Substitutions in a nanobody designed against a Solirubrobacter acetyltransferase

The target was an acetyltransferase (GNAT) family protein from Solirubrobacter: MFNQLTRRKEIPVTHSTLRIRQARHSDAAALERLAALDSSRMPHGDVLLAEVGDELWAALSLDDGHAVADPLRPSADAVLLLGQRGRQLRRRARRGAHARLRFA

The starting nanobody, numbered sequentially rather than by an antibody scheme, was: EVQLVESGGGVVQPGRSLRLSCAASGFNISKYNMHWVRQAPGKGLEWIGNINTDGRKYYNPSLKSLVTISRDDSTNTLYLQMNSLRAEDTAIYYCARKEKNLPQVDYWGKGTLVTVSS

Predicted structure:
Amino acid sequence: MFNQLTRRKEIPVTHSTLRIRQARHSDAAALERLAALDSSRMPHGDVLLAEVGDELWAALSLDDGHAVADPLRPSADAVLLLGQRGRQLRRRARRGAHARLRFA
Amino acid sequence: EVQLVESGGGVVQPGRSLRLSCAASGFNISKYNMHWVRQAPGKGLEWIGNINTDGRKYYNPSLKSLVTISRDDSTNTLYLQMNSLRAEDTAIYYCARKEKNLPQVDYWGKGTLVTVSS
Repeated sequence: MFNQLTRRKEIPVTHSTLRIRQARHSDAAALERLAALDSSRMPHGDVLLAEVGDELWAALSLDDGHAVADPLRPSADAVLLLGQRGRQLRRRARRGAHARLRFA
Repeated sequence: EVQLVESGGGVVQPGRSLRLSCAASGFNISKYNMHWVRQAPGKGLEWIGNINTDGRKYYNPSLKSLVTISRDDSTNTLYLQMNSLRAEDTAIYYCARKEKNLPQVDYWGKGTLVTVSS
């Protein structure tokens, strides 16, 4: 019996580029959905997002390192890259102040 | 061997309720985040909700008032209660397992078909 579920993951390793950016206030609803999808609390404070196309695949709190990811997407690499980028940005932030939107 | 087997699907009239079951074997469902996902004909996967290892539940906001997820650890079975069914709820319904510390679902069930038809 063939396993049909692989087709239904609809994964896509299409050539949509992964992009990492800081979250804005307008991202709050998408972050809430992502955290719920991952059975997790919302990331707090300054948050990085990883997007593929227009889809939010993962997010990382710069304050405490808490990450959430879409378990229905192939998000493992997005989470790794968010971690790397987050470490870079936390080092830069210790050197200077940046105006950012914060989440509660 | 890890297996997930959904059951309880079938043809139901609009407005009725239905409970789906997902019998798990080869692992203890209380140790994993467990999900319900559906796929309507010709559409992509739609997440319904989950129950995590500490028993907290999260739902797709568009379905939140219509569904309830539960599990019975003694029978190793996950449940999806659906109320006030509509034609748009016609779909194949899957349960899925995710290890808490990994980013992705690792095992899916075969699915059970629910057809809501007058």

Every structure and outcome described here was predicted by computation, and binding was never measured.

(1) N50D/K98P ranked worse than the starting design. In the binder's CDR2, N50 had hydrogen-bonded to target S39 and to the backbone of target A36 and L37, while K98 in CDR3 lay against target P71. The variant could not be placed reliably on the target. Aspartate lacks the amide donor of asparagine and proline restricts the backbone, so either change may have been responsible.

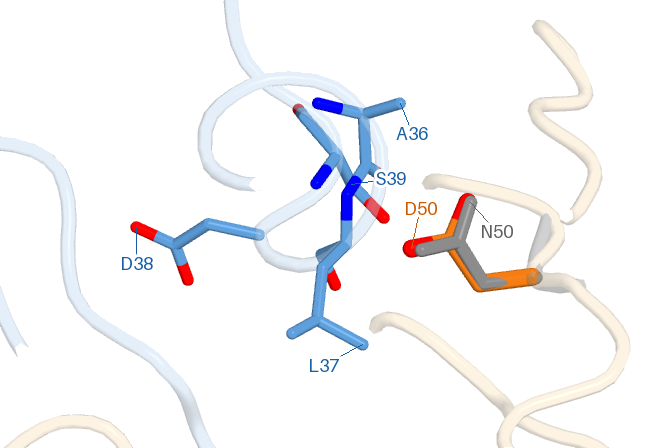
N50D laid onto the earlier pose, with the old side chain in gray, the new one in orange and target A36, L37, D38 and S39 in blue. These views use one predicted model apiece and draw its polar contacts as dashes; a bond that most other predictions lack is treated as absent in the text.

(2) N33R/N50L scored below the starting design. Binder N33, in CDR1, had only grazed target S39, and no dependable arrangement emerged for the variant. A leucine side chain cannot make the hydrogen bonds of N50, which suggested one cause, although the larger, charged arginine may also have contributed.

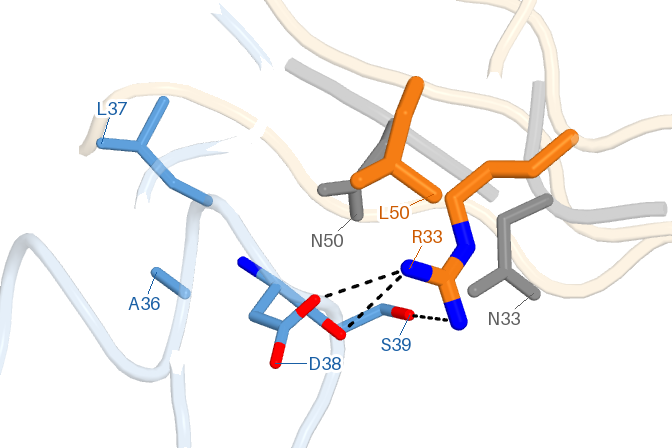
N33R/N50L beside target A36, L37, D38 and S39.

(3) Q104W was computed to be unfavorable. The glutamine, in CDR3, had rested on target P74, whereas with tryptophan the binder's placement became uncertain. The bulky indole was probably hard to accommodate beside this target loop, and the starting sequence remained the working design.

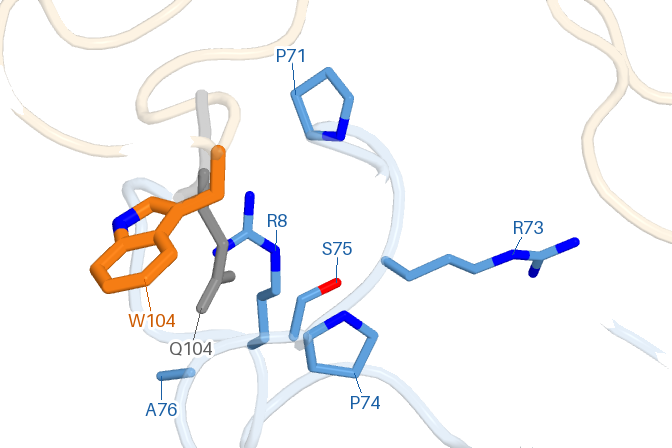
Q104W with target P71, R73, P74, S75 and A76.

(4) P103Y ranked better and became the working design. The CDR3 proline had touched A76 in a target helix; the tyrosine instead reached target A67, the strand residue A69 and the helical V79, and the binder shifted on the target. The ring plausibly covered these small nonpolar side chains more fully, though freeing the loop from proline may also have helped.

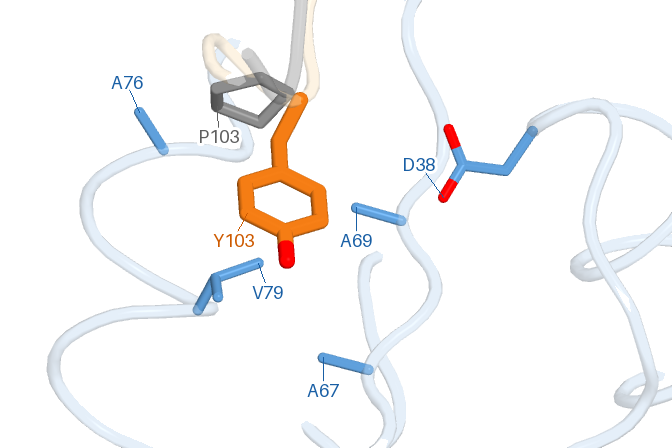
P103Y among target A67, A69, A76 and V79.

(5) Q104W, now alongside Y103, scored far below the working design. In the shifted complex, binder Q104 had lain against target P71 and P74 and hydrogen-bonded to the backbone of target S75 and A76. Tryptophan again left the complex poorly defined, presumably because its ring could not reproduce that close polar fit.

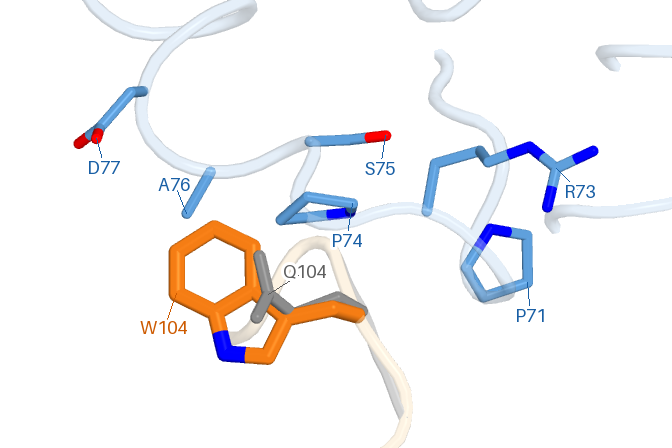
Q104W superimposed on the earlier pose, near target P71, P74, S75 and A76.

(6) Y103L/Q104I was computed to be strongly unfavorable. The pair removed both the ring that covered target A67, A69 and V79 and the amide that bonded to the backbone of target S75 and A76. No reliable contacts could be assigned afterward. Leucine kept a nonpolar surface, but isoleucine offered no side-chain hydrogen bonds, making Q104I a likely contributor, although it was not isolated.

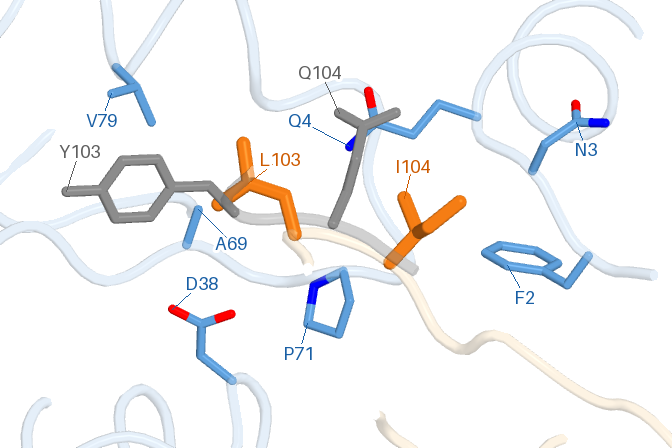
Y103L/Q104I with target D38, A69, P71 and V79.

(7) L102I/Q104D ranked far worse than the working design. Binder L102 had made no persistent contact with the target, whereas Q104 had engaged the backbone of target S75 and A76. Aspartate is one methylene shorter and may have fallen short of that backbone. The variant's position was unresolved, however, and an effect of isoleucine on the shape of CDR3 could not be excluded.

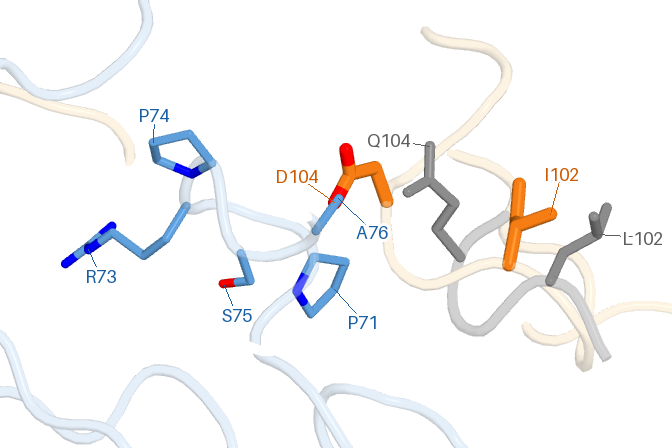
L102I/Q104D near target P71, R73, P74, S75 and A76.

(8) Q104E/Y107R scored above the working design, and both substitutions were carried forward. Binder E104 lost the contact with target P71 but still met P74 and hydrogen-bonded to the backbone of S75 and A76. Glutamate has the reach of glutamine, and its negative charge may suit the exposed backbone NH groups where this target helix begins. Binder Y107 had lacked a lasting contact, and R107 lay near target R7, a pairing of like charges that did not explain the gain. The two effects were not separated.

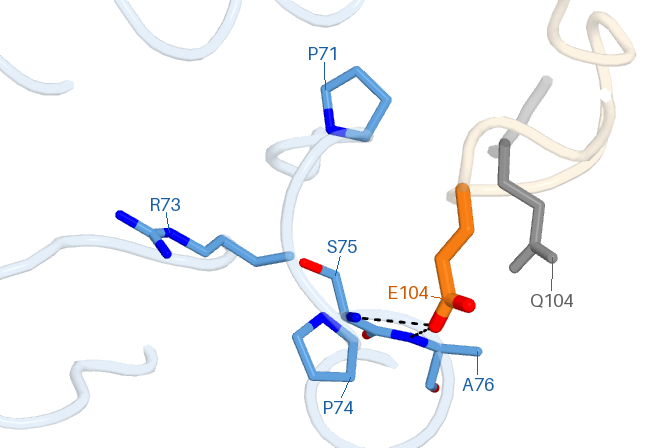
Q104E beside target P71, P74, S75 and A76.

(9) Y103I/R107K ranked about level with the working design and was not retained. Binder I103 exchanged target A67 and A69 for S75 and A76 while keeping V79, and K107 had no regular partner, ending the close approach to target R7. Elsewhere, binder N52 no longer packed against target S39, and binder K98 lost a salt bridge to target D38. Gains and losses may have cancelled, but a branched aliphatic residue appeared workable at position 103.

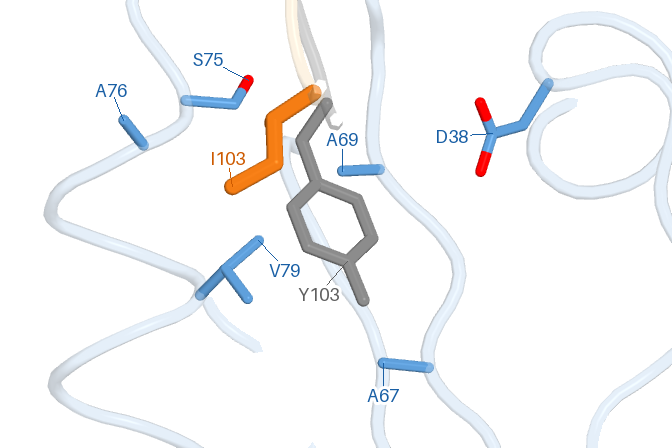
Y103I with target A67, A69, S75, A76 and V79.

(10) K98Y/Y103M was computed to be highly unfavorable. Binder K98 had paired with target D38 and leaned on target P71, and Y103 had covered the nonpolar patch around target V79. The variant gave no trustworthy complex. Putting a neutral, rigid ring in place of the flexible lysine may have crowded the site, though the methionine could have shared the blame.

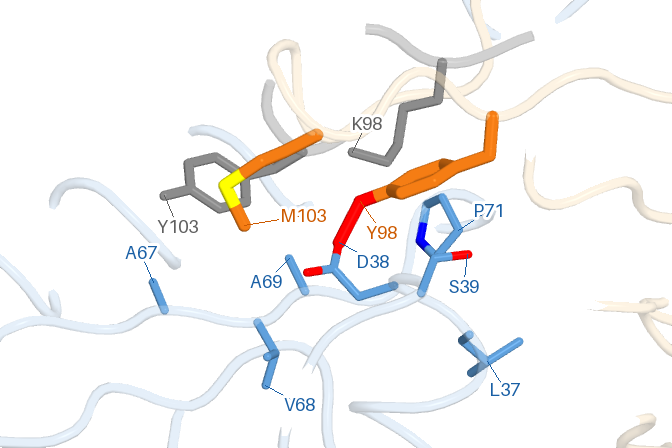
K98Y/Y103M near target D38, A67, A69 and P71.

(11) Y103N/R107L scored far below the working design. Leucine removed the positive charge near target R7, yet the binder could no longer be positioned with confidence. The small, polar asparagine was probably a poor replacement for tyrosine against target A67, A69 and V79, although the paired change left this uncertain.

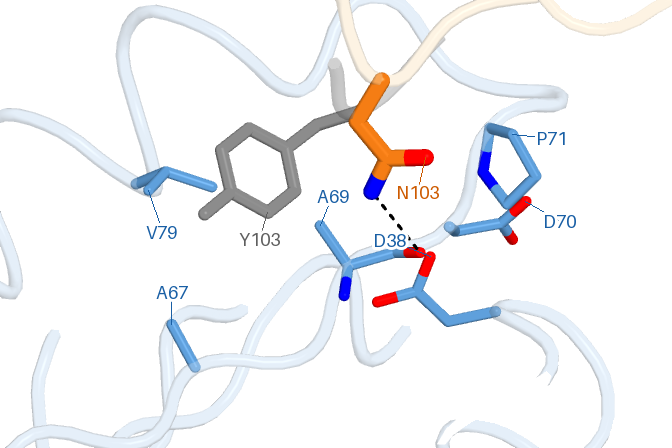
Y103N among target D38, A67, A69 and V79.

(12) E104Q/V105L ranked far worse. Binder V105 had sat against target P71 and shared a main-chain hydrogen bond with it; L105 touched target P71 and L72 but lost that bond. Q104 only brushed target P71, without the backbone bonds of E104. The binder moved, bringing its H35 to target L37 and S39 but breaking the bond from its N50 to target L37. Since glutamine had been tolerated earlier, the longer leucine was the more likely cause.

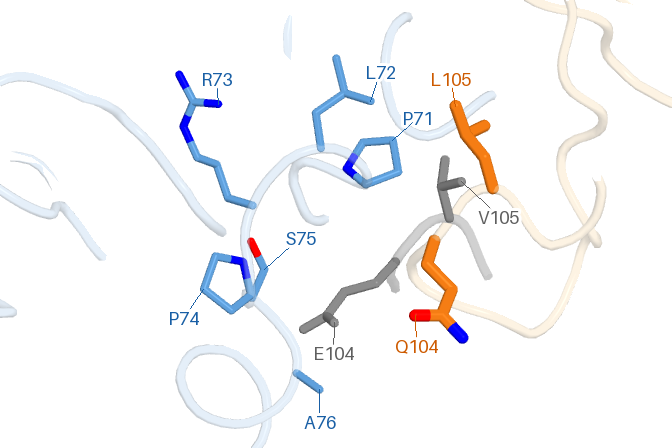
E104Q/V105L along the target segment from P71 to A76.

(13) N52K/Y103V was computed to be unfavorable. In CDR2, K52 preserved the asparagine's packing and backbone hydrogen bond at target S39, while V103 met target S75, A76 and V79 instead of A67, A69 and V79. In the framework, binder L45 left target F2, and binder Y94 and W108 reached target L5. These exchanges did not clearly account for the decline.

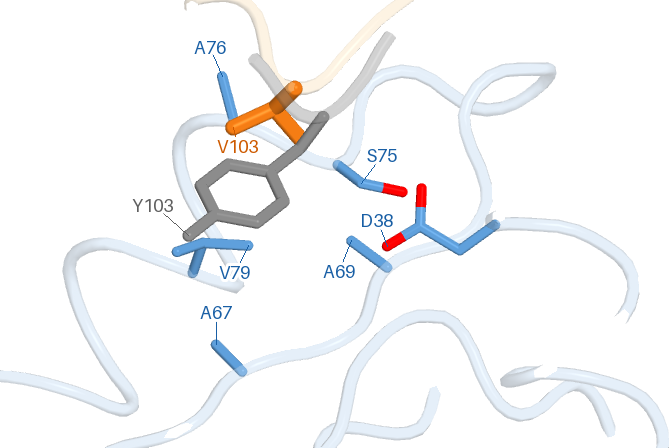
Y103V with target A67, A69, S75, A76 and V79.

(14) Y103S ranked worse than the working design. The serine hydrogen-bonded to target S75 and to the backbone of target A76, but gave up the tyrosine's packing against A67, A69 and V79. As a lone substitution, it suggested that nonpolar coverage was worth more here than added hydrogen bonds.

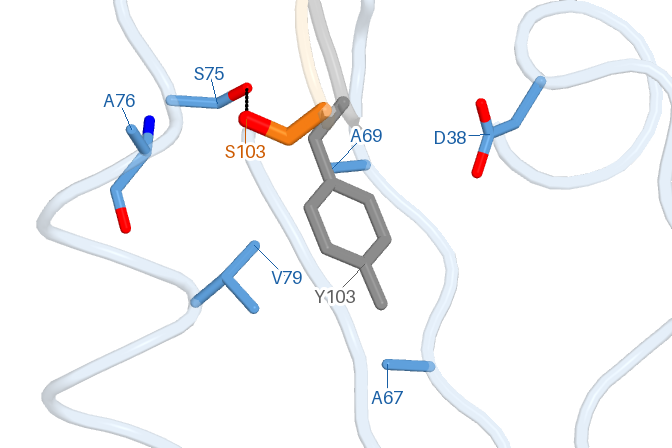
Y103S beside target A67, A69, S75, A76 and V79.

(15) V105L/R107Y scored far below the working design. Binder L105 again touched target P71 without the main-chain hydrogen bond, and Y107, replacing the arginine near target R7, found no stable partner. The binder was displaced, and its N50 once more lost the bond to target L37. The resemblance to design 12 pointed to leucine, which may have held the two backbones apart, although V105L was never examined alone.

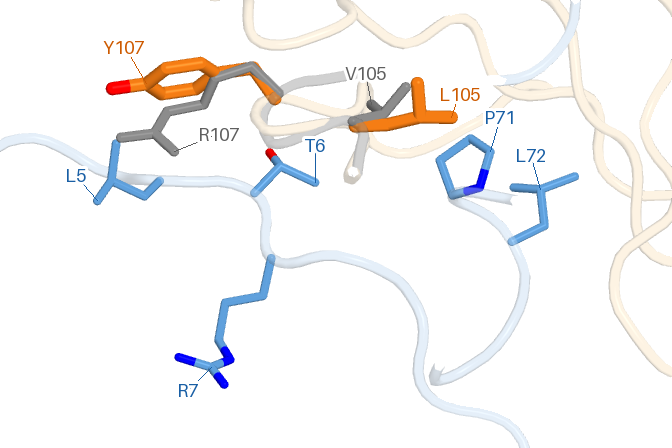
V105L/R107Y near target R7, P71 and L72.

(16) N50Y/K98R was computed to be strongly unfavorable. Binder N50 had bonded to target A36, L37 and S39, next to the salt bridge between binder K98 and target D38. The new complex was too uncertain to interpret. Arginine preserved the charge, whereas tyrosine put a large ring in place of a compact amide, so N50Y seemed the more disruptive change.

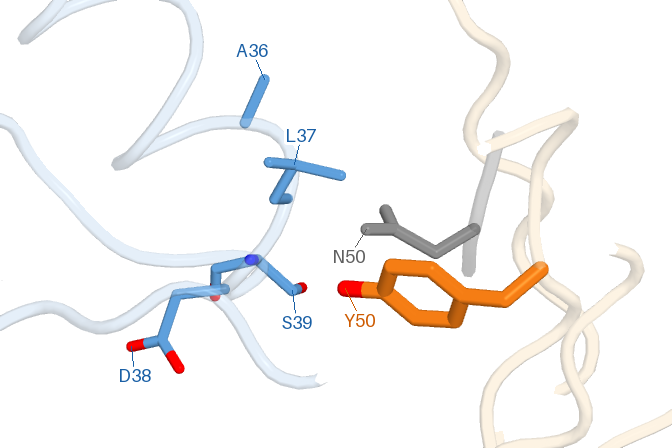
N50Y with target A36, L37, D38 and S39.

(17) N50D alone ranked worse. Binder D50 kept the hydrogen bond to target S39 but lost those to the backbone of target A36 and L37, and binder L45 parted from target F2. Backbone carbonyls at the end of a helix accept hydrogen bonds, so the result was consistent with a need for the NH2 donor that asparagine has and aspartate lacks.

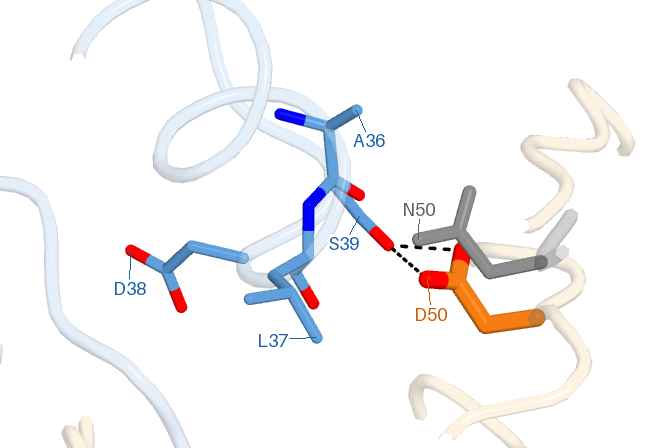
N50D beside target A36, L37, D38 and S39.

(18) N33V/Y103V scored far above the working design and replaced it. Binder V103 left target A67 and A69 to lie along S75, A76 and V79, while V33, like the asparagine before it, scarcely reached the target. New hydrogen bonds joined binder N52 to target S39 and binder R56 to the S39 backbone, and binder E104 gained contact with target R73. The packing of N52 against S39 and the salt bridge from binder K98 to target D38 were lost. Because V103 had made the same contacts in the unfavorable design 13, its value apparently depended on context, perhaps on keeping N52 or on an indirect effect of V33.

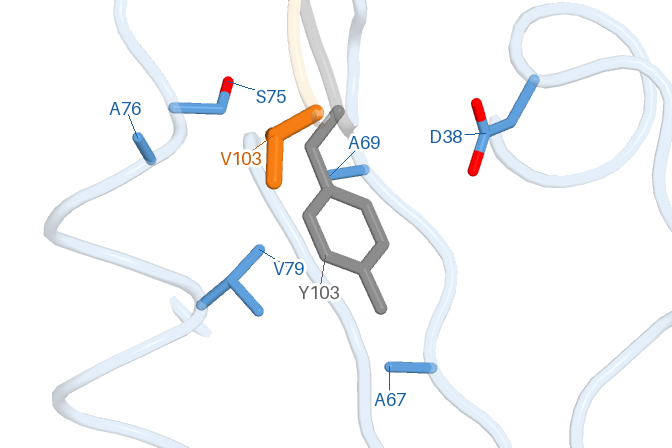
Y103V among target D38, A67, A69, S75, A76 and V79.

(19) N50L/E104K ranked far worse than the working design. Leucine removed the amide that bonded to target A36, L37 and S39, and lysine reversed the charge beside target R73 and the backbone of S75 and A76. No credible placement was obtained, and either substitution could have accounted for this.

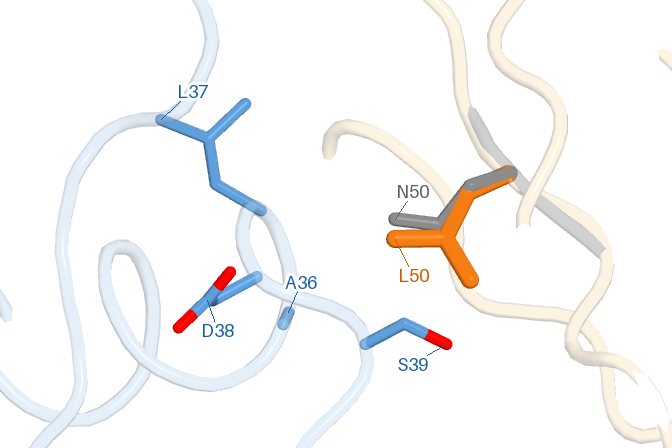
N50L overlaid on the earlier pose, with target A36, L37, D38 and S39.

Design 18 was the best overall and ranked far better than the start, from which it differed by N33V/P103V/Q104E/Y107R: EVQLVESGGGVVQPGRSLRLSCAASGFNISKYVMHWVRQAPGKGLEWIGNINTDGRKYYNPSLKSLVTISRDDSTNTLYLQMNSLRAEDTAIYYCARKEKNLVEVDRWGKGTLVTVSS

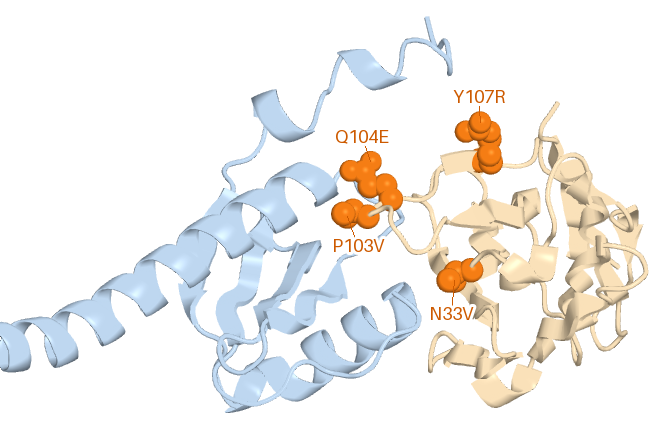
The whole final complex, with the target in pale blue, the binder in pale orange and the side chains that differ from the start as orange spheres.

Taken together, the predictions favored a binder that hydrogen-bonded to exposed target backbone and covered the nonpolar surface nearby. At target A36, L37 and S39, they favored a compact donor, asparagine, at binder position 50, supported at S39 by N52 and R56. At the start of the target helix bearing S75 and A76, they favored glutamate or glutamine at position 104. Valine at 105 maintained the main-chain bond to target P71, against which K98 also rested. Binder V37, W47 and W108 surrounded target L72, and W47 and Y58 covered target A36, although these positions were never varied.

At position 103, the predictions favored a side chain that reached target V79, whether tyrosine or, in a suitable context, isoleucine or valine. V33 and R107 belonged to the best design, but neither was shown to help independently, and the salt bridge to target D38 was dispensable. The clearest substitutions to avoid were aspartate at 50, serine at 103 and tryptophan at 104. On the weaker evidence of paired changes, the predictions also disfavored leucine or tyrosine at 50, replacement of K98, asparagine, leucine or methionine at 103, isoleucine, aspartate or lysine at 104, and leucine at 105.